# Tuning a minibinder against a phage tail protein

The target was a phage tail protein from Bacteroidales.

Target sequence: MAKIICNSIEFAFLSEIRLQVLDNVILKTGYDWKKLNVKEKPVYRSEINQADAGPVAEVSVTAVTDSDPDAILKQFSSFPIVLRMKTDKATFYVGSQEYPVITEISDDKIFDNYSFKCKSSV

Starting binder: HLASPEARDAYMAKFLRLLARLLEVARTSSSLEEVDRTMQELRNYFVKNKRLIRRLERELREKVYAGMKLALSQYLAAVERVEAEERARAARGQ

Backbone model:
Amino acid sequence: MAKIICNSIEFAFLSEIRLQVLDNVILKTGYDWKKLNVKEKPVYRSEINQADAGPVAEVSVTAVTDSDPDAILKQFSSFPIVLRMKTDKATFYVGSQEYPVITEISDDKIFDNYSFKCKSSV
Amino acid sequence: HLASPEARDAYMAKFLRLLARLLEVARTSSSLEEVDRTMQELRNYFVKNKRLIRRLERELREKVYAGMKLALSQYLAAVERVEAEERARAARGQ
Repeated sequence: MAKIICNSIEFAFLSEIRLQVLDNVILKTGYDWKKLNVKEKPVYRSEINQADAGPVAEVSVTAVTDSDPDAILKQFSSFPIVLRMKTDKATFYVGSQEYPVITEISDDKIFDNYSFKCKSSV
Repeated sequence: HLASPEARDAYMAKFLRLLARLLEVARTSSSLEEVDRTMQELRNYFVKNKRLIRRLERELREKVYAGMKLALSQYLAAVERVEAEERARAARGQ
């Protein structure tokens, strides 16, 4: 299992992506990455599991923001997204057309607790 | 464990055909839809064959990645060119 504590987390809808290849995501003209204003550093976790078609990573990302009833992902949580994560050393992406991110949000009236999950080929 | 010669040759033949088509479309097309579709087809073939590409000889694998990098560069230039042409056409037609 790998765990990465990140400095920032951003998202884009799959519909805003022009091309994803070579460990890079290029957005369509006029679109930009949308930042989550996190209260604490978001956490990336992955676990490699063996499946019939070969190894598959199961990925989980958690993030916490202040509660916001107008948060974009509360209104569009069923739309597939990709995440852009940054650390001191690297930028990397979570999710793809083949393995879209599933978003769940738990709102306790003080905080929005985001859970992002997807699979990835390894 | 290397891919069989049959699998290797089939992959390389189709990959090079898709790459050549993208490079031609990127150079000549005035249709953003055609440019995007052609690049998406090349990208999908590359992504779906990730395991086979790992099983290619190092020299061939490096050529596949170099081809994808060239394709990406030419694709981005083509998108910029076609979008600029569309803006110019829209400005004249008002």

All structures and binding outcomes here were computed rather than measured, so experiments might tell a different story.

## Helices 2 and 3 along target R18 to L22

The first trial made the mutation F46K in binder helix 2, where the phenylalanine rested against target V21 and L22. Applied to the starting binder, it was predicted to be highly detrimental to binding. No reliable placement on the target emerged, probably because a charged lysine is a poor substitute for an aromatic ring on a hydrophobic patch. The starting design remained the baseline, the best so far and the parent of the next trial.

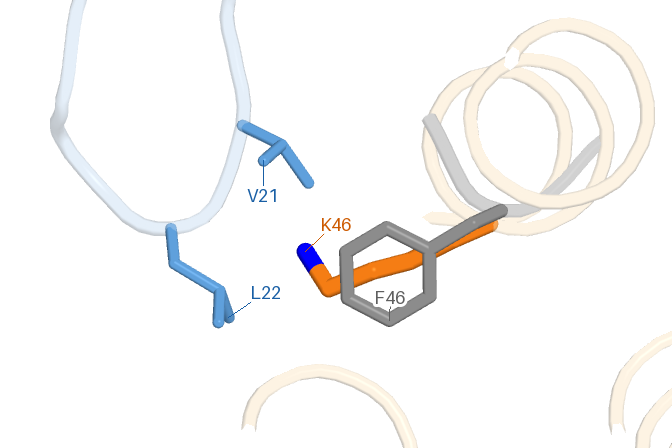
F46K beside target V21 and L22, with the old side chain in gray, the new one in orange and target residues in blue. Here and below, any dashes link polar atoms that lie close in one sampled model; a bond that most other predictions lack is treated as absent in the text.

R43V+R51E changed two arginines in helix 2. Binder R43 lay against target L19 and V21, hydrogen-bonded to the Q20 backbone and formed a salt bridge with E98, while binder R51 hydrogen-bonded to the backbone of target A53. Compared with the baseline, the variant showed a large loss of predicted affinity and was dropped. Its position on the target was uncertain. Valine lacks arginine's reach and polar tip, and glutamate reverses its charge, so either mutation could have contributed.

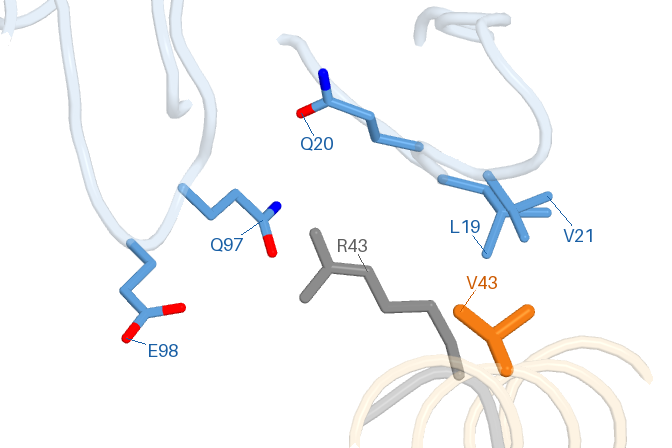
R43V with target L19, Q20, V21, Q97 and E98.

Y75R+E83A moved to helix 3. Binder Y75 leaned on target R18 and L19, and binder E83 formed a salt bridge with target R18 while touching and hydrogen-bonding to T29. The pair was a major loss for modelled binding and was discarded. No convincing complex formed. Adding a positive charge near target R18 while removing a negative one plausibly created repulsion, though the two effects were not separated.

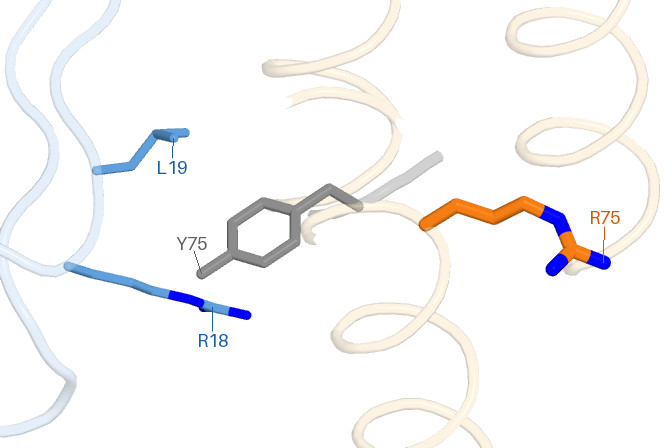
Y75R with target R18 and L19.

Y75F+E80P removed the hydroxyl from that same tyrosine and replaced binder E80, a helix 3 residue with no lasting target contact. Predicted affinity went up, and both mutations entered the baseline. F75 still sat against target R18 and L19, suggesting that the ring was enough for this contact, while P80 stayed clear of the target. Phenylalanine is easier to bury than tyrosine, and proline can bend a helix, but neither mutation could be credited alone.

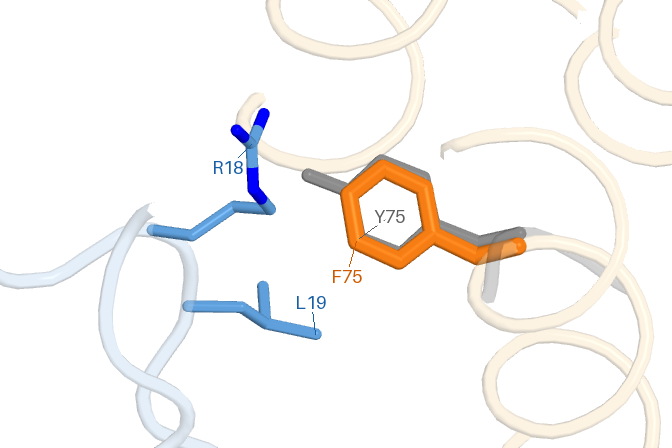
Y75F with target R18 and L19.

M68Q+L72I altered helix 3 where binder M68 met target L22 and binder L72 met target V21. The combination was predicted to harm binding severely and was not kept. The binder no longer had a well-defined docking position. Glutamine brings a polar amide to a greasy surface, and isoleucine branches closer to the backbone than leucine, so either might have spoiled the fit.

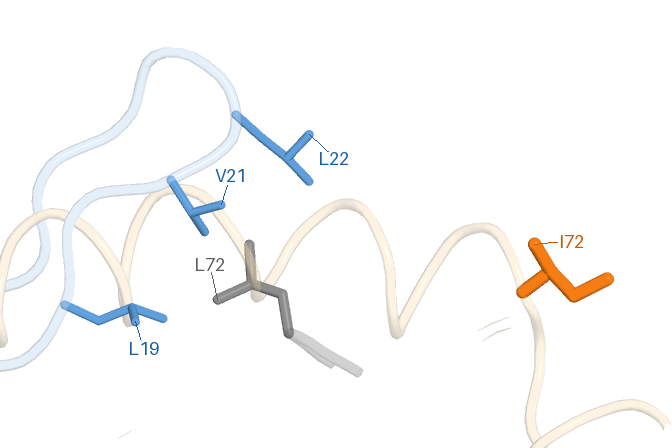
L72I laid onto the earlier design's pose, with target L19, V21 and L22.

## Helix 1 and the far end of helix 3

L16N replaced a leucine in binder helix 1 that made no persistent contact with the target. Relative to the baseline, this binder showed a gain in computed affinity, and L16N was carried forward alongside Y75F+E80P. N16 did not engage the target either, so the contacts did not explain the gain. An indirect effect on how the helices sat together was one possibility.

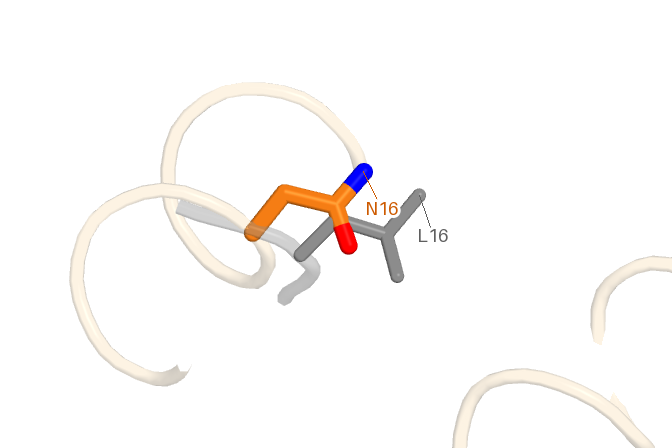
L16N, with no target residue near enough to draw.

V79I added a methyl group to a binder valine in helix 3 that nestled against target R18. It was a large loss for predicted binding, so valine stayed. The variant could not be placed with confidence. Binder F75 and E83 also gathered around target R18, and there may have been no room for even a slightly larger side chain.

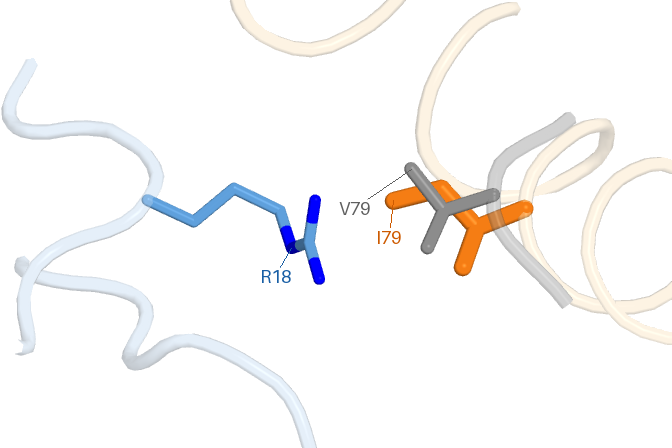
V79I superimposed on the earlier design's pose, with target R18.

## The rim near target E98 and S121, and beyond

V47K changed a binder residue in helix 2 that only grazed target E98. Predicted affinity went down, and the mutation was set aside. Despite its opposite charge, K47 also merely brushed E98, and the hydrogen bond from binder R51 to the target A53 backbone disappeared. Whether that bond mattered was unclear from this trial, but placing a lysine near a glutamate had not been enough to make a salt bridge.

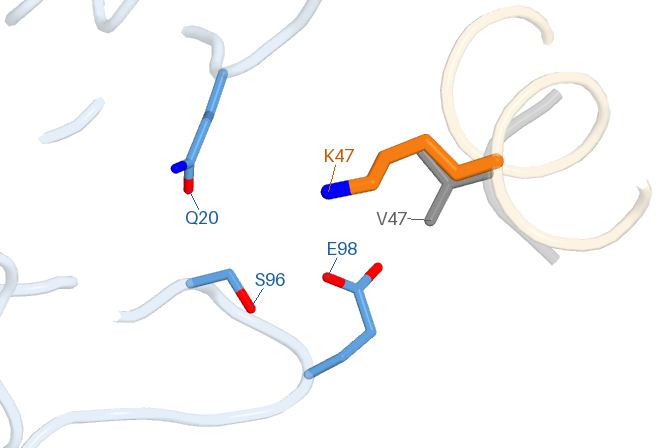
V47K with target Q20, S96 and E98.

K50L, a turn further along helix 2, replaced a binder lysine in faint contact with target S121. It was predicted to be neutral for binding, leaving the baseline unchanged. L50 had no regular partner on the target, which suggested that the lysine's light touch had been worth little.

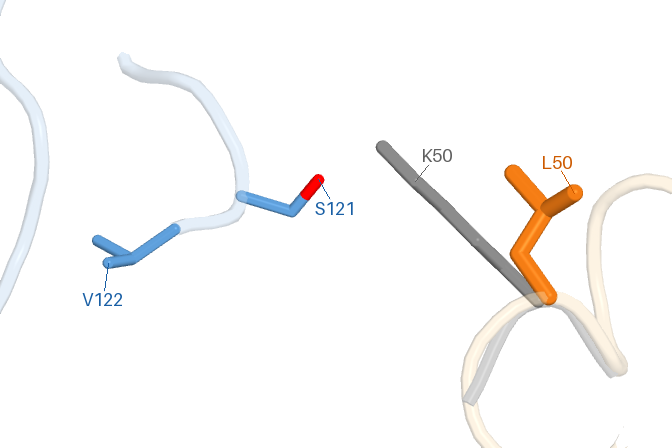
K50L with target S121 and V122.

R21K swapped one positive residue for another in binder helix 1, where the arginine had no sustained target contact. Against the baseline, the variant showed essentially no change in modelled affinity and was not adopted. Binder K21 also stayed off the target, so this conservative swap probably left the interface undisturbed.

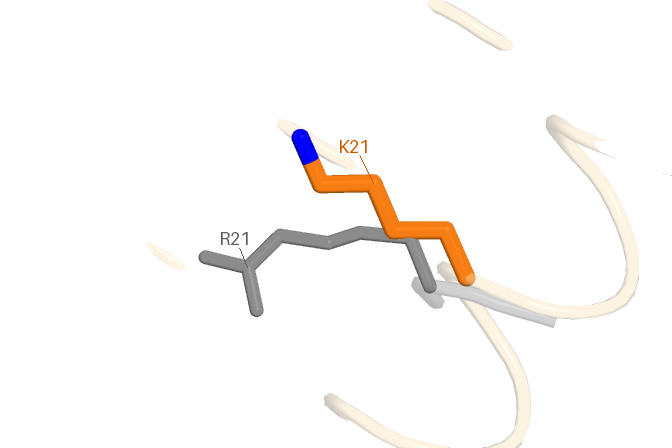
R21K, with no target residue within drawing distance.

## Helix 2 from target R18 to A53

L32A+V47F shrank binder L32, which skimmed target R18, and enlarged binder V47, at the edge of target E98. The pair was a loss for computed binding and was rejected. A32 lost touch with the target, whereas F47 settled against E98 and binder K69 came to rest on target L22. The added contacts brought no net benefit. Losing the leucine's bulk, accommodating the ring, or both may have been costly.

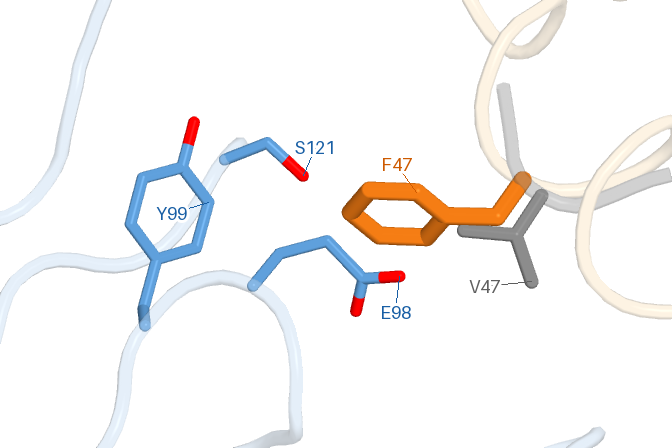
V47F with target E98, Y99 and S121.

R51A removed the binder side chain that hydrogen-bonded to the target A53 backbone. Predicted affinity stayed about the same, and the baseline kept its arginine. A51 made no stable contact, so the bond appeared dispensable. That made its disappearance an unlikely explanation for the earlier V47K result.

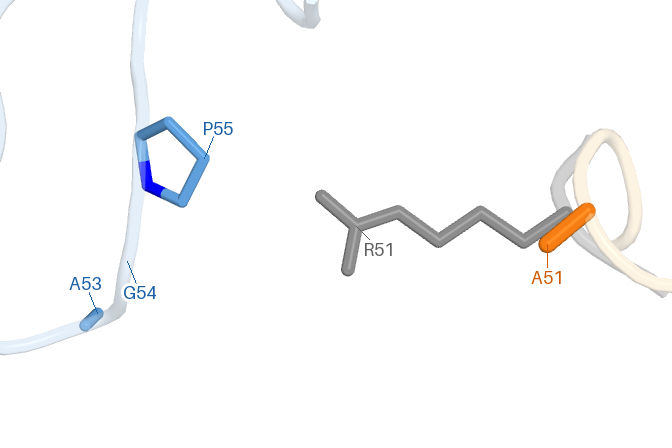
R51A with target A53, G54 and P55.

D36Q+V47Q put glutamine in place of binder D36, a salt bridge partner of target R18, and binder V47, lightly touching target E98. Together they were predicted to be detrimental to binding, and neither was retained. Q36 hydrogen-bonded to the R18 backbone instead, while Q47 remained on the fringe of E98. Giving up the charge pair was a plausible cause, but so was replacing V47, since every variant that did so fared worse.

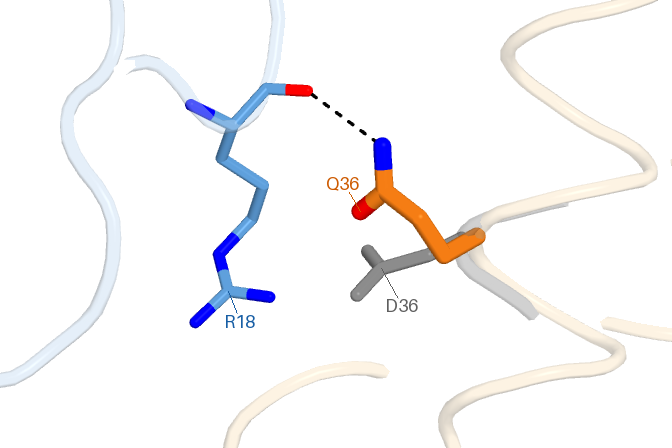
D36Q with target R18.

L32D placed an acid where the binder's leucine just reached target R18. Compared with the baseline, it showed a steep loss of expected affinity and was abandoned. No dependable binding arrangement was found, and so marginal a contact hardly explained that. Leucine may have supported the binder's own fold, which would also fit the decline seen with L32A+V47F.

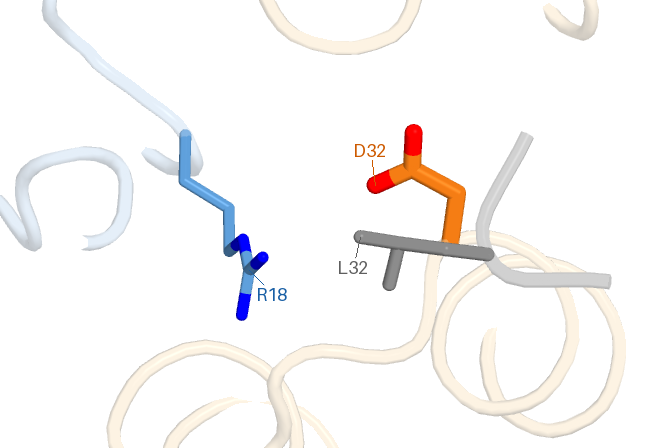
L32D with target R18.

R51L put a hydrophobic residue in place of the binder arginine that bonded to the target A53 backbone. It was binding-neutral in the predictions, and the baseline stood. Like alanine, leucine found no lasting target contact, again implying that this position contributed little. In hindsight, R43V became the likelier culprit in R43V+R51E, although a negative charge at position 51 was never tested alone.

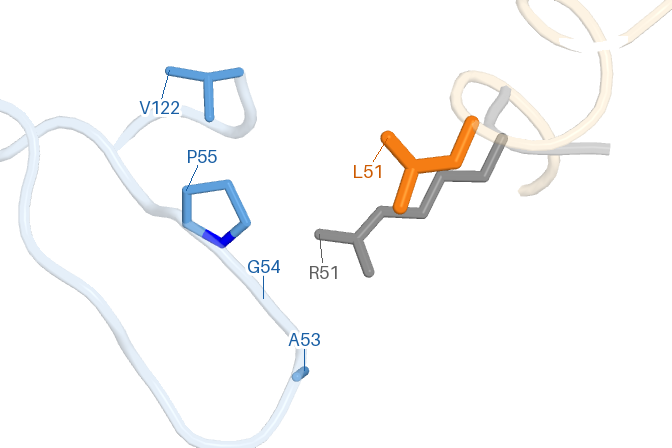
R51L with target A53, G54, P55 and V122.

## Around target S121 and L22

A3P+K50Q changed binder A3, a loop residue with no consistent target contact, and binder K50, which brushed target S121. Predicted affinity held roughly level, and the pair was not carried forward. Neither P3 nor Q50 kept contact with the target. As with K50L, the touch on S121 seemed expendable.

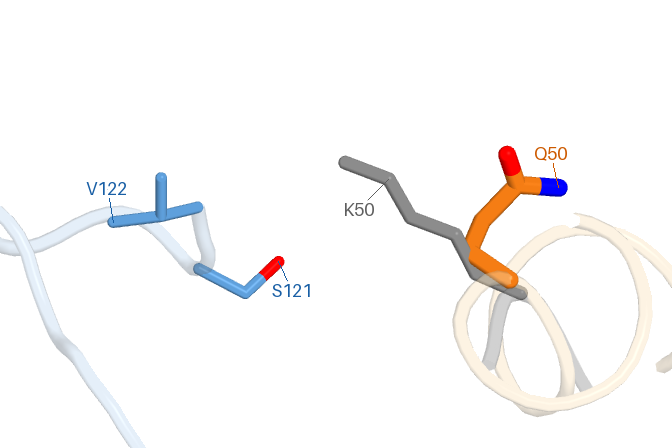
K50Q with target S121 and V122.

K69Q removed a charge from binder helix 3, where the lysine made glancing contact with target L22. The mutation was predicted to be about neutral for binding, so the baseline kept K69. Q69 sat more fully against L22, but a polar side chain probably gained little from lying on a leucine.

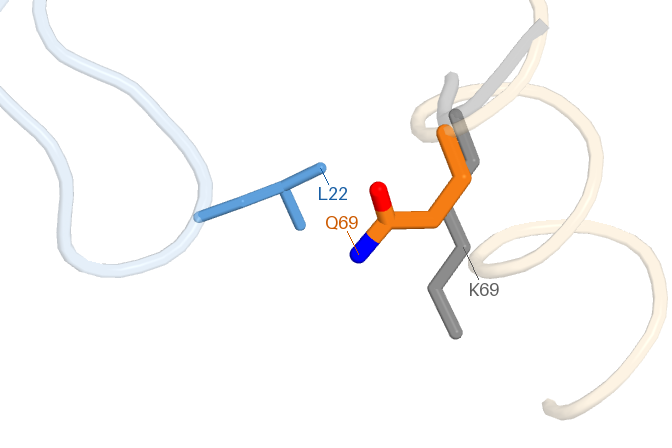
K69Q with target L22.

## The interface as a whole

The best design overall carried L16N+Y75F+E80P. It was predicted to bind far better than the starting binder, with a confidently modelled interface.

Final binder: HLASPEARDAYMAKFNRLLARLLEVARTSSSLEEVDRTMQELRNYFVKNKRLIRRLERELREKVYAGMKLALSQFLAAVPRVEAEERARAARGQ

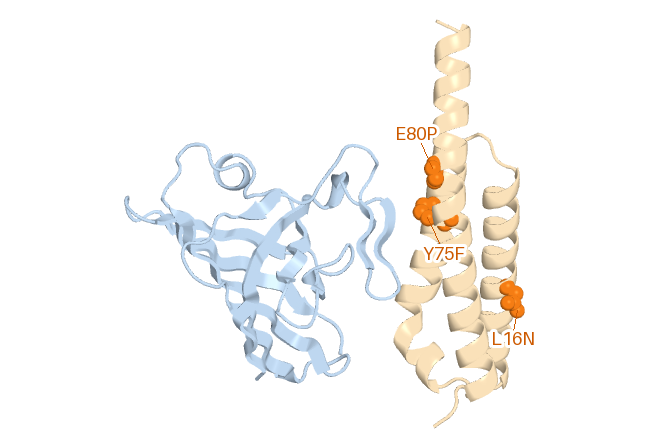
The final complex, with the target in pale blue, the binder in pale orange and the side chains that differ from the start as orange spheres.

The predictions favored a hydrophobic cover over target L19, V21, L22 and I26, supplied in the final binder by M39, F46, Y65, L72, F75 and L76. The clearest case was binder position 46, where phenylalanine did far better than lysine. An aromatic ring suited position 75 and needed no hydroxyl. M68 and L72 were best left alone, although they were only changed together.

Around target R18, the favored arrangement had acids at binder positions 36 and 83 and a compact valine at 79. Binder R43 joined the hydrophobic patch to target Q20, Q97 and E98, a job suited to a long, positive side chain. The evidence for D36, E83 and R43 came from paired mutations, and the hydrogen bonds from binder Q40 and R54 went untested.

Binder positions 3, 21, 50 and 69 tolerated the mutations tried, as did position 51 with alanine or leucine. The predictions favored keeping N16 and the F75 and P80 pair, for reasons the contacts did not reveal, along with L32 and V47 despite their slight contact with the target. They argued against charge at binder positions 32, 46 and 47, extra bulk at 79, and a more positive surface facing target R18.